# Shaping a nanobody against a MIP18 family-like protein

The target is a MIP18 family-like domain-containing protein from the TACK group of archaea. Its binding site combines a helical face with neighboring loops.

Target sequence: MGRTLVTVEAVEKELEKVVDPEIGLPITEMHLVDEINIQDNGDIFIKYHLTAPFCPPIFAEDIGMNIRTLTSKLEGVKNVTVILHGHALANEINQRVNPGYTPPPAQTASLAQPKV

Starting nanobody, 125 residues: EVQLVESGGGVVQPGGSLRLSCAASGFTFSENVMYWYRQAAGIERELIASISSGGYTNYVDSVKGRFTISRDNSENTMYLQMNSLRAEDTGLYYCAKLKTELLDGYRLFLPDRYWGQGTLVTVSS

Predicted starting complex, target first:
């Protein structure tokens, strides 16, 4: 069992490397990261959104995969789950980014709007 | 290998128009966001416009309504139509794209850019 605990600061430093290609700025600076949840066992949950409602799905997938890959390399990390929300293809992208992802049951289209 | 070549600069009177082109090679143009920057003498380059791979455009306030960015993916070329030119529009105009790496088979976009050599626009009465 490793004793190194991953910190929010370490995760945020990795996320600063991820640039939104439509604006050309880090997703952290653009406030696109909505949630970073780190469990004691090294599991990480990250939720993000994008600035455009119709952001090309290929960019959304690139961003999600980059988040997962970069944070997965941190010492003490076990599993990383990276959830895009507020995108029309969020379930499809989340399935590709997260092995074994199952969409939440019985939640119809959300009335919640992405925060800018 | 990435090459960006600007053209179409010149001398024009205030109120005039000019159309810039950026010929791109060495990457998949249609999958990239493209940018126009400008640089007046003695100051840093400033972003003026961008166009996404899907054709969505953004402009800084100082050029909104006067400049139009566009792209022709079949010709690997981006354009900047500049109307109602003013003396403060004088400068070197650069096209740019973000640098990328492959990270586990997916693109990681970096804050660094590839730049062209620039094309000079002079607005002079």
């Amino acid at each position: 069992m490793g004793r190194t605990l991953v910190t929010v600061e370490a995760v945020e430093k990795e996320l600063e490397k991820v640039v939104d290609p439509e604006i050309g700025l880090p997703i952290t600076e653009m406030h696109l990261v909505d949630e970073i949840n780190i469990q004691d066992n090294g599991d990480i949950f990250i939720k993000y959104h994008l600035t455009a409602p119709f952001c090309p799905p290929i960019f959304a997938e690139d961003i999600g995969m980059n988040i997962r890959t970069l944070t997965s390399k941190l010492e003490g990390v076990k599993n990383v789950t990276v959830i895009l929300h507020g995108h029309a293809l969020a379930n499809e992208i989340n399935q590709r980014v997260n092995p074994g992802y199952t969409p939440p049951p019985a939640q119809t289209a959300s009335l919640a709007q992405p925060k800018v | 290998e990435v090459q960006l070549v600007e053209s179409g600069g010149g001398v024009v009177q205030p109120g005039g128009s000019l159309r810039l082109s950026c010929a791109a090679s060495g990457f998949t143009f249609s999958e990239n966001v493209m940018y126009w920057y400008r640089q007046a003498a003695g100051i840093e380059r400033e972003l003026i416009a961008s166009i996404s791979s899907g054709g969505y455009t953004n402009y800084v306030d100082s050029v909104k309504g006067r400049f139009t960015i566009s792209r022709d993916n079949s010709e690997n070329t981006m354009y900047l139509q500049m109307n109602s030119l003013r003396a403060e529009d004088t400068g070197l105009y650069y096209c740019a794209k973000l640098k990328t790496e492959l990270l586990d088979g997916y693109r990681l976009f970096l804050p660094d850019r590839y730049w062209g050599q620039g094309t000079l626009v002079t607005v002079s009465s």

Residues are numbered sequentially along each chain, not by an antibody scheme. The target's loops present Val19, Pro21 to Leu25 and Phe54 to Pro56, while its helical face includes Phe59, Glu61, Asp62, Met65, Asn66, Thr69 and Leu70. The nanobody meets them with its three binding loops, CDR1, CDR2 and CDR3.

None of these binders has been made or tested; all structures and outcomes are computed. Each design applies replacements to the incumbent, the best binder so far, and is compared with it.

## Design 1: L108G and L110A

In CDR3, Leu108 rests against target Asn66, and Leu110 only grazes target Val19. With L108G and L110A, the nanobody is predicted to be a far poorer binder than the incumbent. No reliable binding geometry emerges. Lost packing or glycine's flexibility may unsettle the loop, but the two replacements cannot be separated.

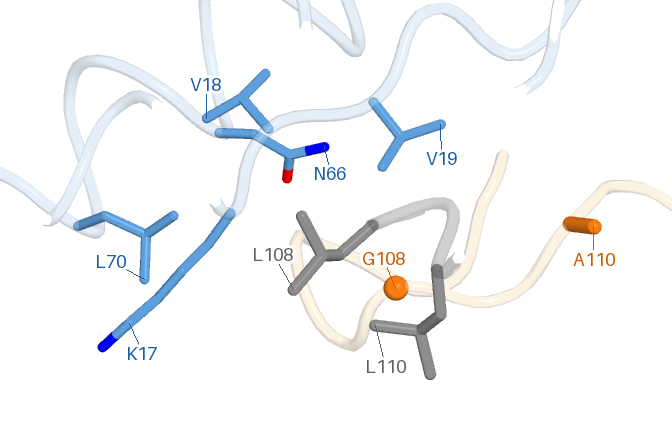
L108G and L110A near target Val19 and Asn66, with old side chains in gray, new ones in orange and target residues in blue. The close-ups each come from a single predicted structure, whose polar contacts are dashed; only those that persist from model to model count as bonds in the text.

## Design 2: L103I and Y106V

CDR3's Leu103 lies across target Asn66, Thr69 and Leu70. Binder Tyr106 contacts target Glu61, Asp62 and Met65, hydrogen-bonding to Glu61. For the L103I and Y106V variant, we'd expect much weaker binding. The model cannot place it with confidence. Both new side chains branch near the backbone, which may keep them from spreading over the helix.

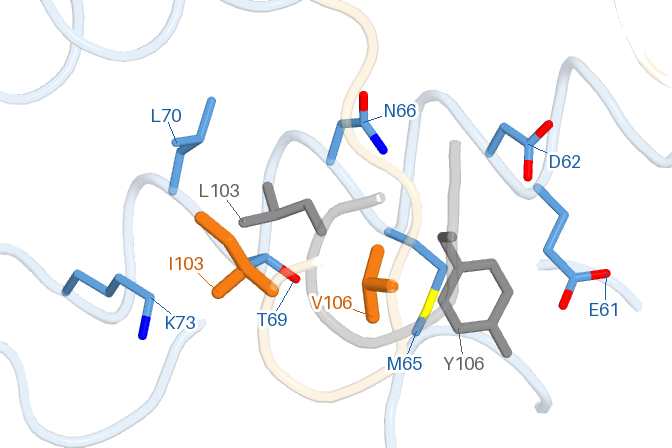
L103I and Y106V beside target Glu61, Asp62, Met65, Asn66, Thr69 and Leu70.

## Design 3: E31R and Y106I

E31R reverses the charge of a CDR1 residue that brushes target Phe59, and Y106I removes the ring over target Glu61, Asp62 and Met65. This variant is predicted to bind far less strongly.

Binder Arg31 only skims target Ile58, and Ile106 keeps Met65 alone. Binder Leu103 trades target Asn66 and Leu70 for Lys73, while Phe109 gains contacts with target Asp62 and Asn66. Losing the ring may reseat CDR3, though E31R could contribute.

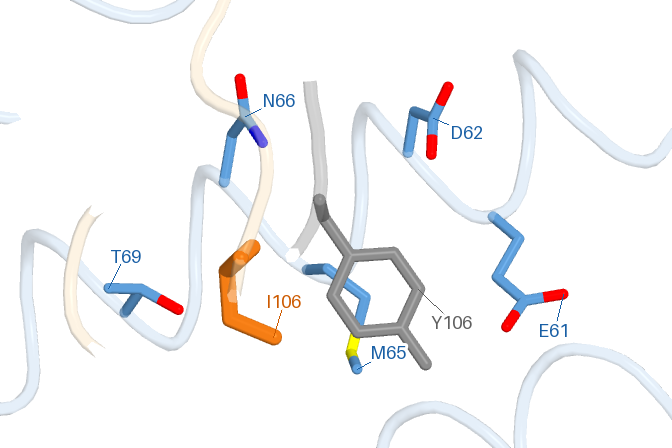
Y106I beside target Glu61, Asp62 and Met65.

## Design 4: Y56G and L103H

Y56G removes a CDR2 ring in slight contact with target Phe54, and L103H replaces the leucine on target Asn66, Thr69 and Leu70. When the pair is modeled, the complex is greatly destabilized, with no dependable arrangement. Polar histidine may suit that partly nonpolar patch poorly, and glycine may loosen CDR2.

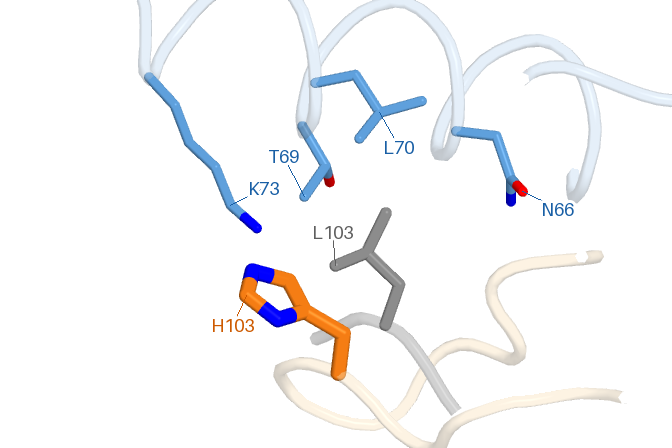
L103H facing target Asn66, Thr69, Leu70 and Lys73.

## Design 5: L103Y

The binder leucine on target Asn66, Thr69 and Leu70 now changes alone. L103Y is predicted to make a much poorer binder than the incumbent. Its placement is uncertain, but this single replacement shows that the position is sensitive in the model. A long, rigid ring may not fit where leucine does.

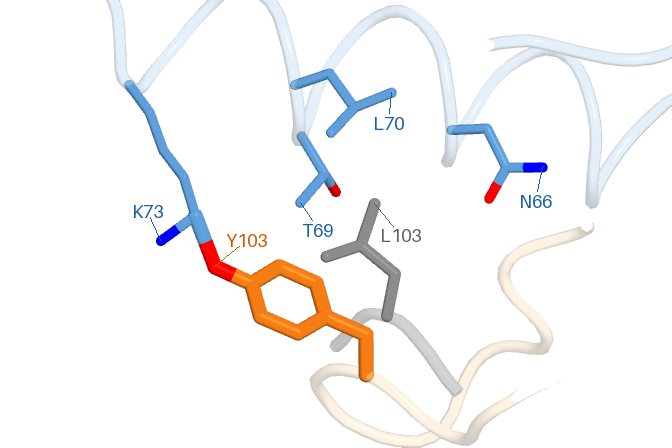
L103Y facing target Asn66, Thr69, Leu70 and Lys73.

## Design 6: V33Y and Y56N

CDR1's Val33 touches target Pro21, Glu22 and Phe59, while CDR2's Tyr56 hardly reaches target Phe54. For the V33Y and Y56N variant, we'd expect stronger binding, and it succeeds the starting nanobody as incumbent.

Binder Tyr33 keeps valine's partners and adds a hydrogen bond to target Glu22, whose backbone now bonds with binder Ser50. Binder Asn56 remains peripheral, and Tyr106 loses its bond to target Glu61. Tyrosine plausibly suits position 33 by offering a ring to proline and phenylalanine and a hydroxyl to glutamate, although this pair alone cannot assign credit.

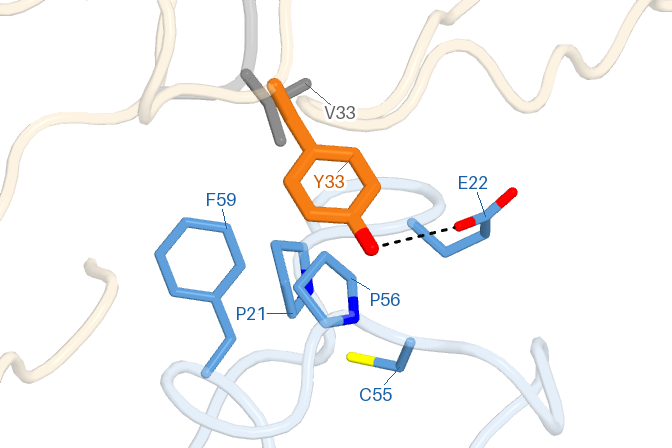
V33Y among target Pro21, Glu22, Pro56 and Phe59.

## Design 7: E31V and L108S

Binder Glu31 lies at the edge of target Phe59, and binder Leu108 leans on target Asn66. The E31V and L108S variant is expected to bind much less strongly than the new incumbent. No trustworthy complex results. Small, polar serine may remove support for CDR3, but valine's effect is unresolved.

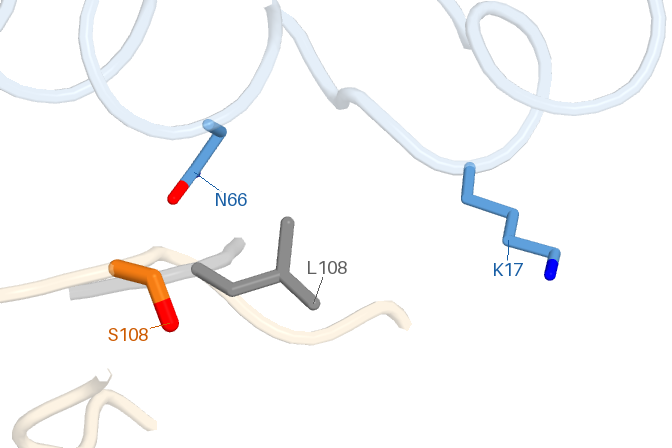
L108S near target Lys17 and Asn66.

## Design 8: Y106F

Y106F removes just the hydroxyl from the binder ring lying on target Asp62 and Met65. When it is modeled, the complex is severely destabilized and has no well-defined geometry. The contacts do not explain this, since the incumbent already lacks the hydrogen bond to target Glu61.

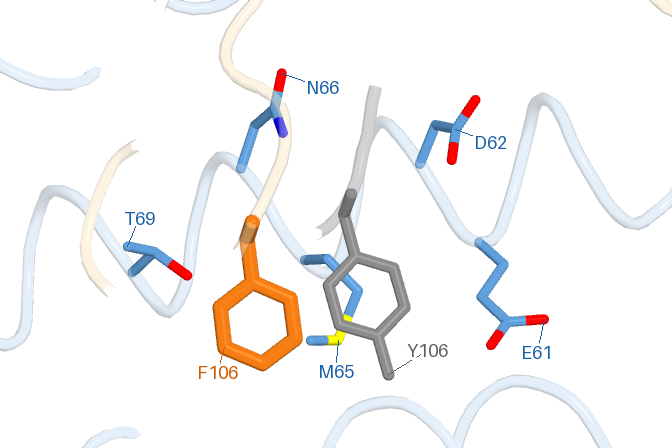
Y106F beside target Glu61, Asp62 and Met65.

## Design 9: L103S and R113N

In CDR3, Leu103 covers target Asn66, Thr69 and Leu70, and Arg113 hydrogen-bonds to the backbone of target Gly24. With L103S and R113N, the nanobody is predicted to be a far poorer binder. The model finds no convincing placement. Both replacements shorten side chains, so the holds on helix and loop may weaken together.

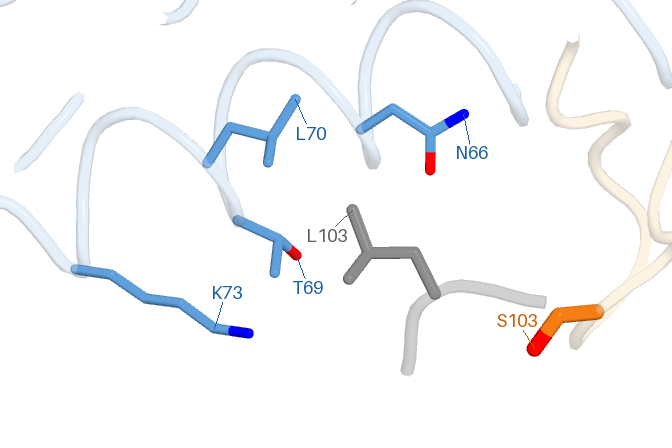
L103S, with the variant laid onto the incumbent's pose, near target Asn66, Thr69 and Leu70.

## Design 10: Y33V

Y33V restores valine where binder Tyr33 touches target Pro21, Glu22 and Phe59 and hydrogen-bonds to Glu22. For this variant, we'd expect weaker binding than the incumbent's.

Valine reaches only target Glu22, and binder Ser50 loses its hydrogen bond, although binder Tyr106 regains its own to target Glu61. Because binder Asn56 stays, this comparison isolates the predicted benefit of Tyr33, which probably comes from its broader reach.

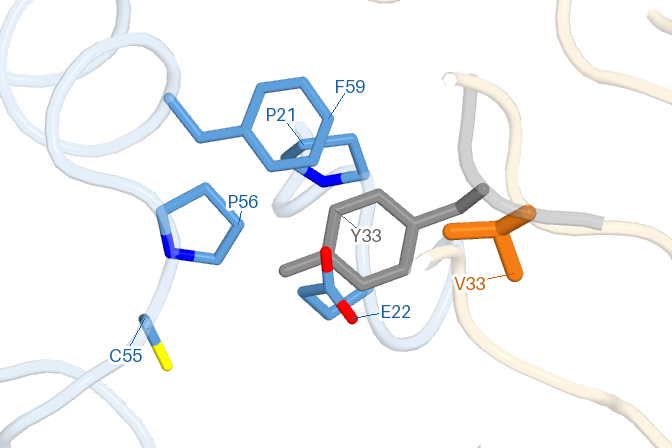
Y33V among target Pro21, Glu22, Pro56 and Phe59.

## Design 11: N58Y

In the incumbent, CDR2's Asn58 touches and hydrogen-bonds to target Glu22. The N58Y variant is predicted to bind more strongly, and the replacement is carried forward with V33Y and Y56N.

Binder Tyr58 lies against both target Glu22 and Ile23. Binder Tyr35 gains packing against target Pro21 as binder Leu98 loses it. Neither position 33 nor 58 now hydrogen-bonds to Glu22, suggesting that covering the loop's nonpolar surface outweighs polar bonds for which water can compete.

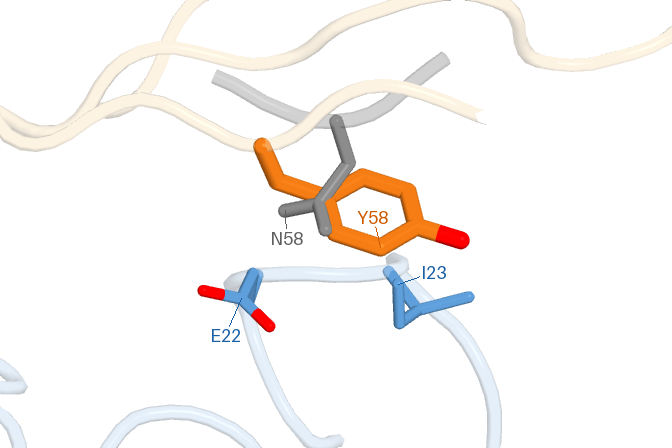
N58Y beside target Glu22 and Ile23.

## Design 12: S52T

S52T adds a methyl group to a CDR2 serine that now sits against target Pro56. When it is modeled, the complex is strongly destabilized. Binder Thr52 has no consistent target contact, and binder Tyr33, Tyr35 and Ser53 lose packing against target Pro56, Pro21 and Phe59, respectively. The extra branch may crowd a tight junction and displace its neighbors.

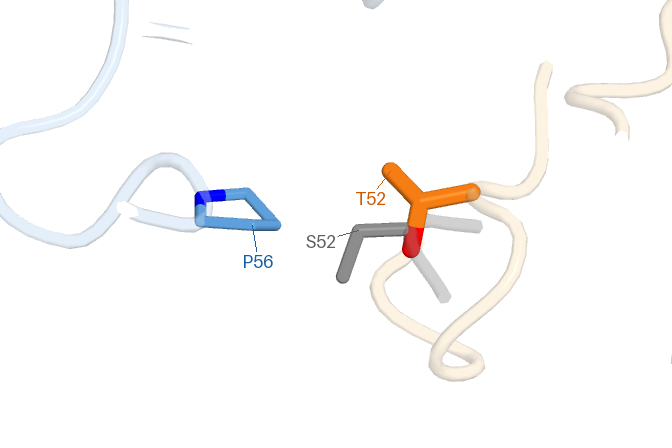
S52T next to target Pro56.

## Design 13: Y33V and L108I

Binder Tyr33 now spans target Pro21, Glu22, Pro56 and Phe59, while binder Leu108 still meets target Asn66. The Y33V and L108I variant is expected to bind far less strongly. It cannot be positioned reliably. Y33V alone costs less in design 10, which hints that isoleucine adds harm, but the incumbents differ.

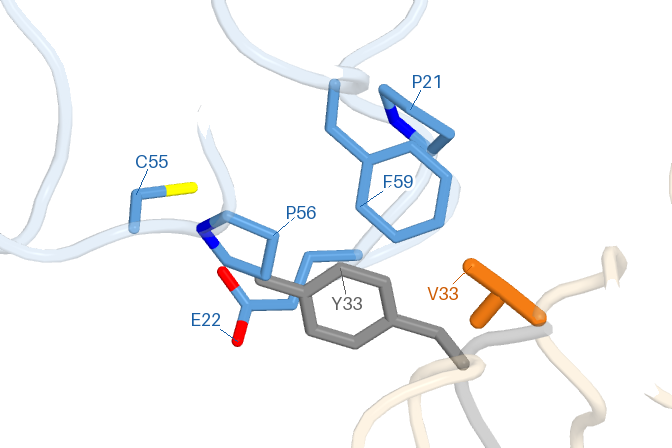
Y33V near target Pro21, Glu22, Pro56 and Phe59.

## Design 14: Y33G

Y33G deletes the binder side chain bridging target Pro21, Glu22, Pro56 and Phe59. We'd expect binding to be far weaker than the incumbent's. No credible bound arrangement appears. Glycine presumably leaves a gap between the target's loops and makes CDR1 more flexible.

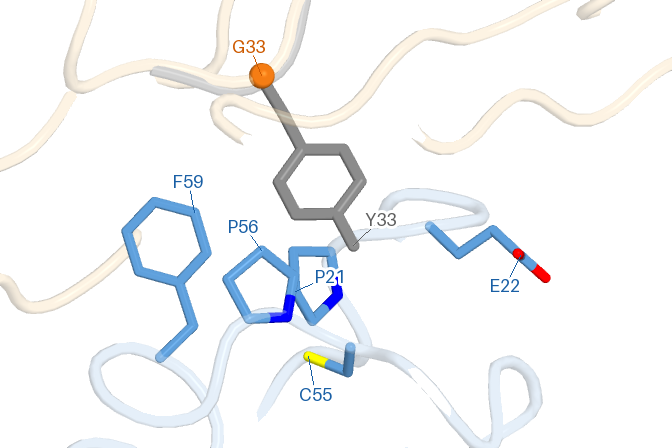
Y33G, with the variant laid onto the incumbent's pose, among target Pro21, Glu22, Pro56 and Phe59.

## Design 15: L98F and L108F

CDR3's Leu98 and Leu108 contact target Gly24 and Asn66, respectively. Putting L98F and L108F into the nanobody is predicted to give a much poorer binder. Its position on the target is unresolved. Both sites stay hydrophobic, so excess bulk at either is a plausible cause.

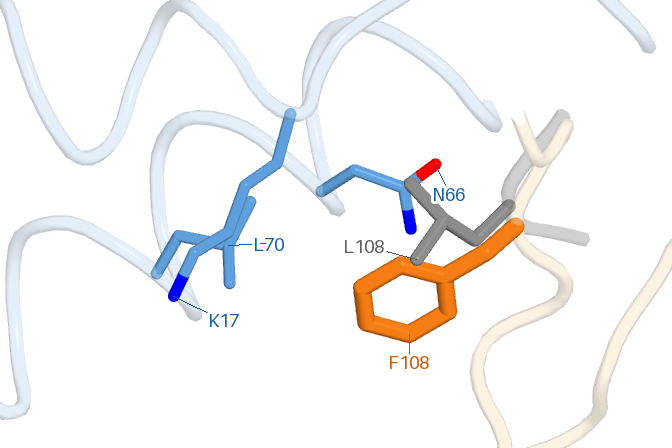
L108F, with the variant laid onto the incumbent's pose, near target Lys17, Asn66 and Leu70.

## Design 16: Y58D and Y106H

Binder Tyr58 covers target Glu22 and Ile23, and binder Tyr106 covers target Asp62 and Met65. When Y58D and Y106H are modeled, the complex is greatly destabilized.

Binder Asp58 loses the ring's packing and brings a negative charge close to target Glu22. Binder His106 keeps both partners and hydrogen-bonds to target Asp62. Repulsion is the more visible explanation, but histidine may also cost something, given how poorly Y106F fares.

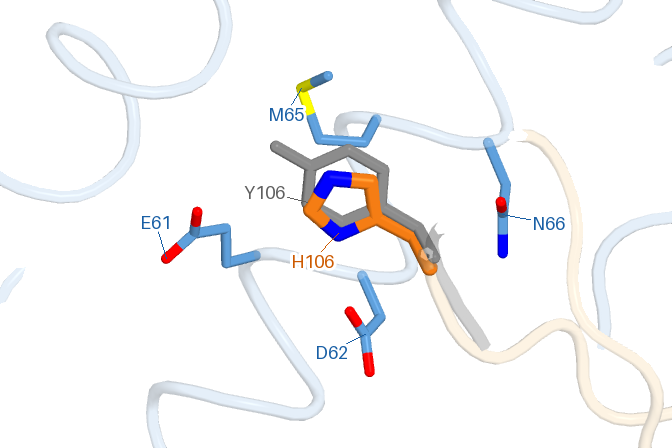
Y106H beside target Glu61, Asp62, Met65 and Asn66.

## What this target wants from a binder

The best overall is design 11, carrying V33Y, Y56N and N58Y. Its interface is modeled with confidence, and it is predicted to bind far better than the starting nanobody.

Final sequence: EVQLVESGGGVVQPGGSLRLSCAASGFTFSENYMYWYRQAAGIERELIASISSGGNTYYVDSVKGRFTISRDNSENTMYLQMNSLRAEDTGLYYCAKLKTELLDGYRLFLPDRYWGQGTLVTVSS

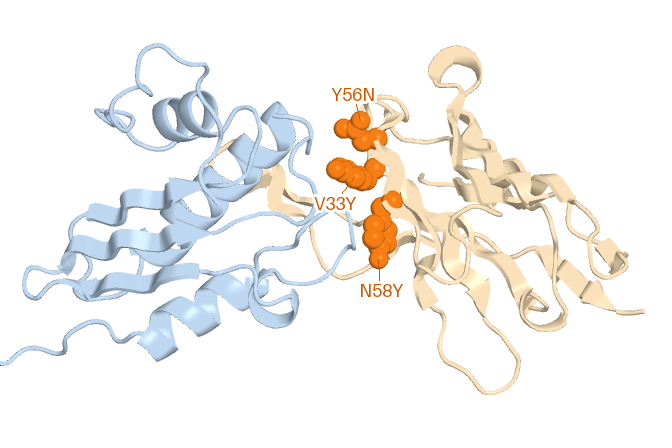
The whole final complex, with the target in pale blue, the binder in pale orange and the V33Y, Y56N and N58Y side chains as orange spheres.

At the target's loops, the predictions favor broad aromatic coverage: binder Tyr33 across target Pro21, Glu22, Pro56 and Phe59, and binder Tyr58 over target Glu22 and Ile23. They prefer a small serine to threonine at binder position 52. Binder Tyr35, Ser50, Asn56 and Arg113 hydrogen-bond to the target's backbone, though their individual worth is untested.

Along the helix, they favor the original CDR3, particularly Leu103 on target Asn66, Thr69 and Leu70, and Tyr106, hydroxyl included, on target Asp62 and Met65. Binder Arg107 and Phe109 both meet target Phe59 but are never varied. Binder Leu108 also looks worth keeping, although it only changes alongside other residues.

The predictions argue against shrinking binder position 33 or enlarging positions 52 and 103, and, less certainly, against an acidic residue beside target Glu22. Even conservative replacements deserve caution, since one added methyl or one missing hydroxyl can sharply weaken predicted binding.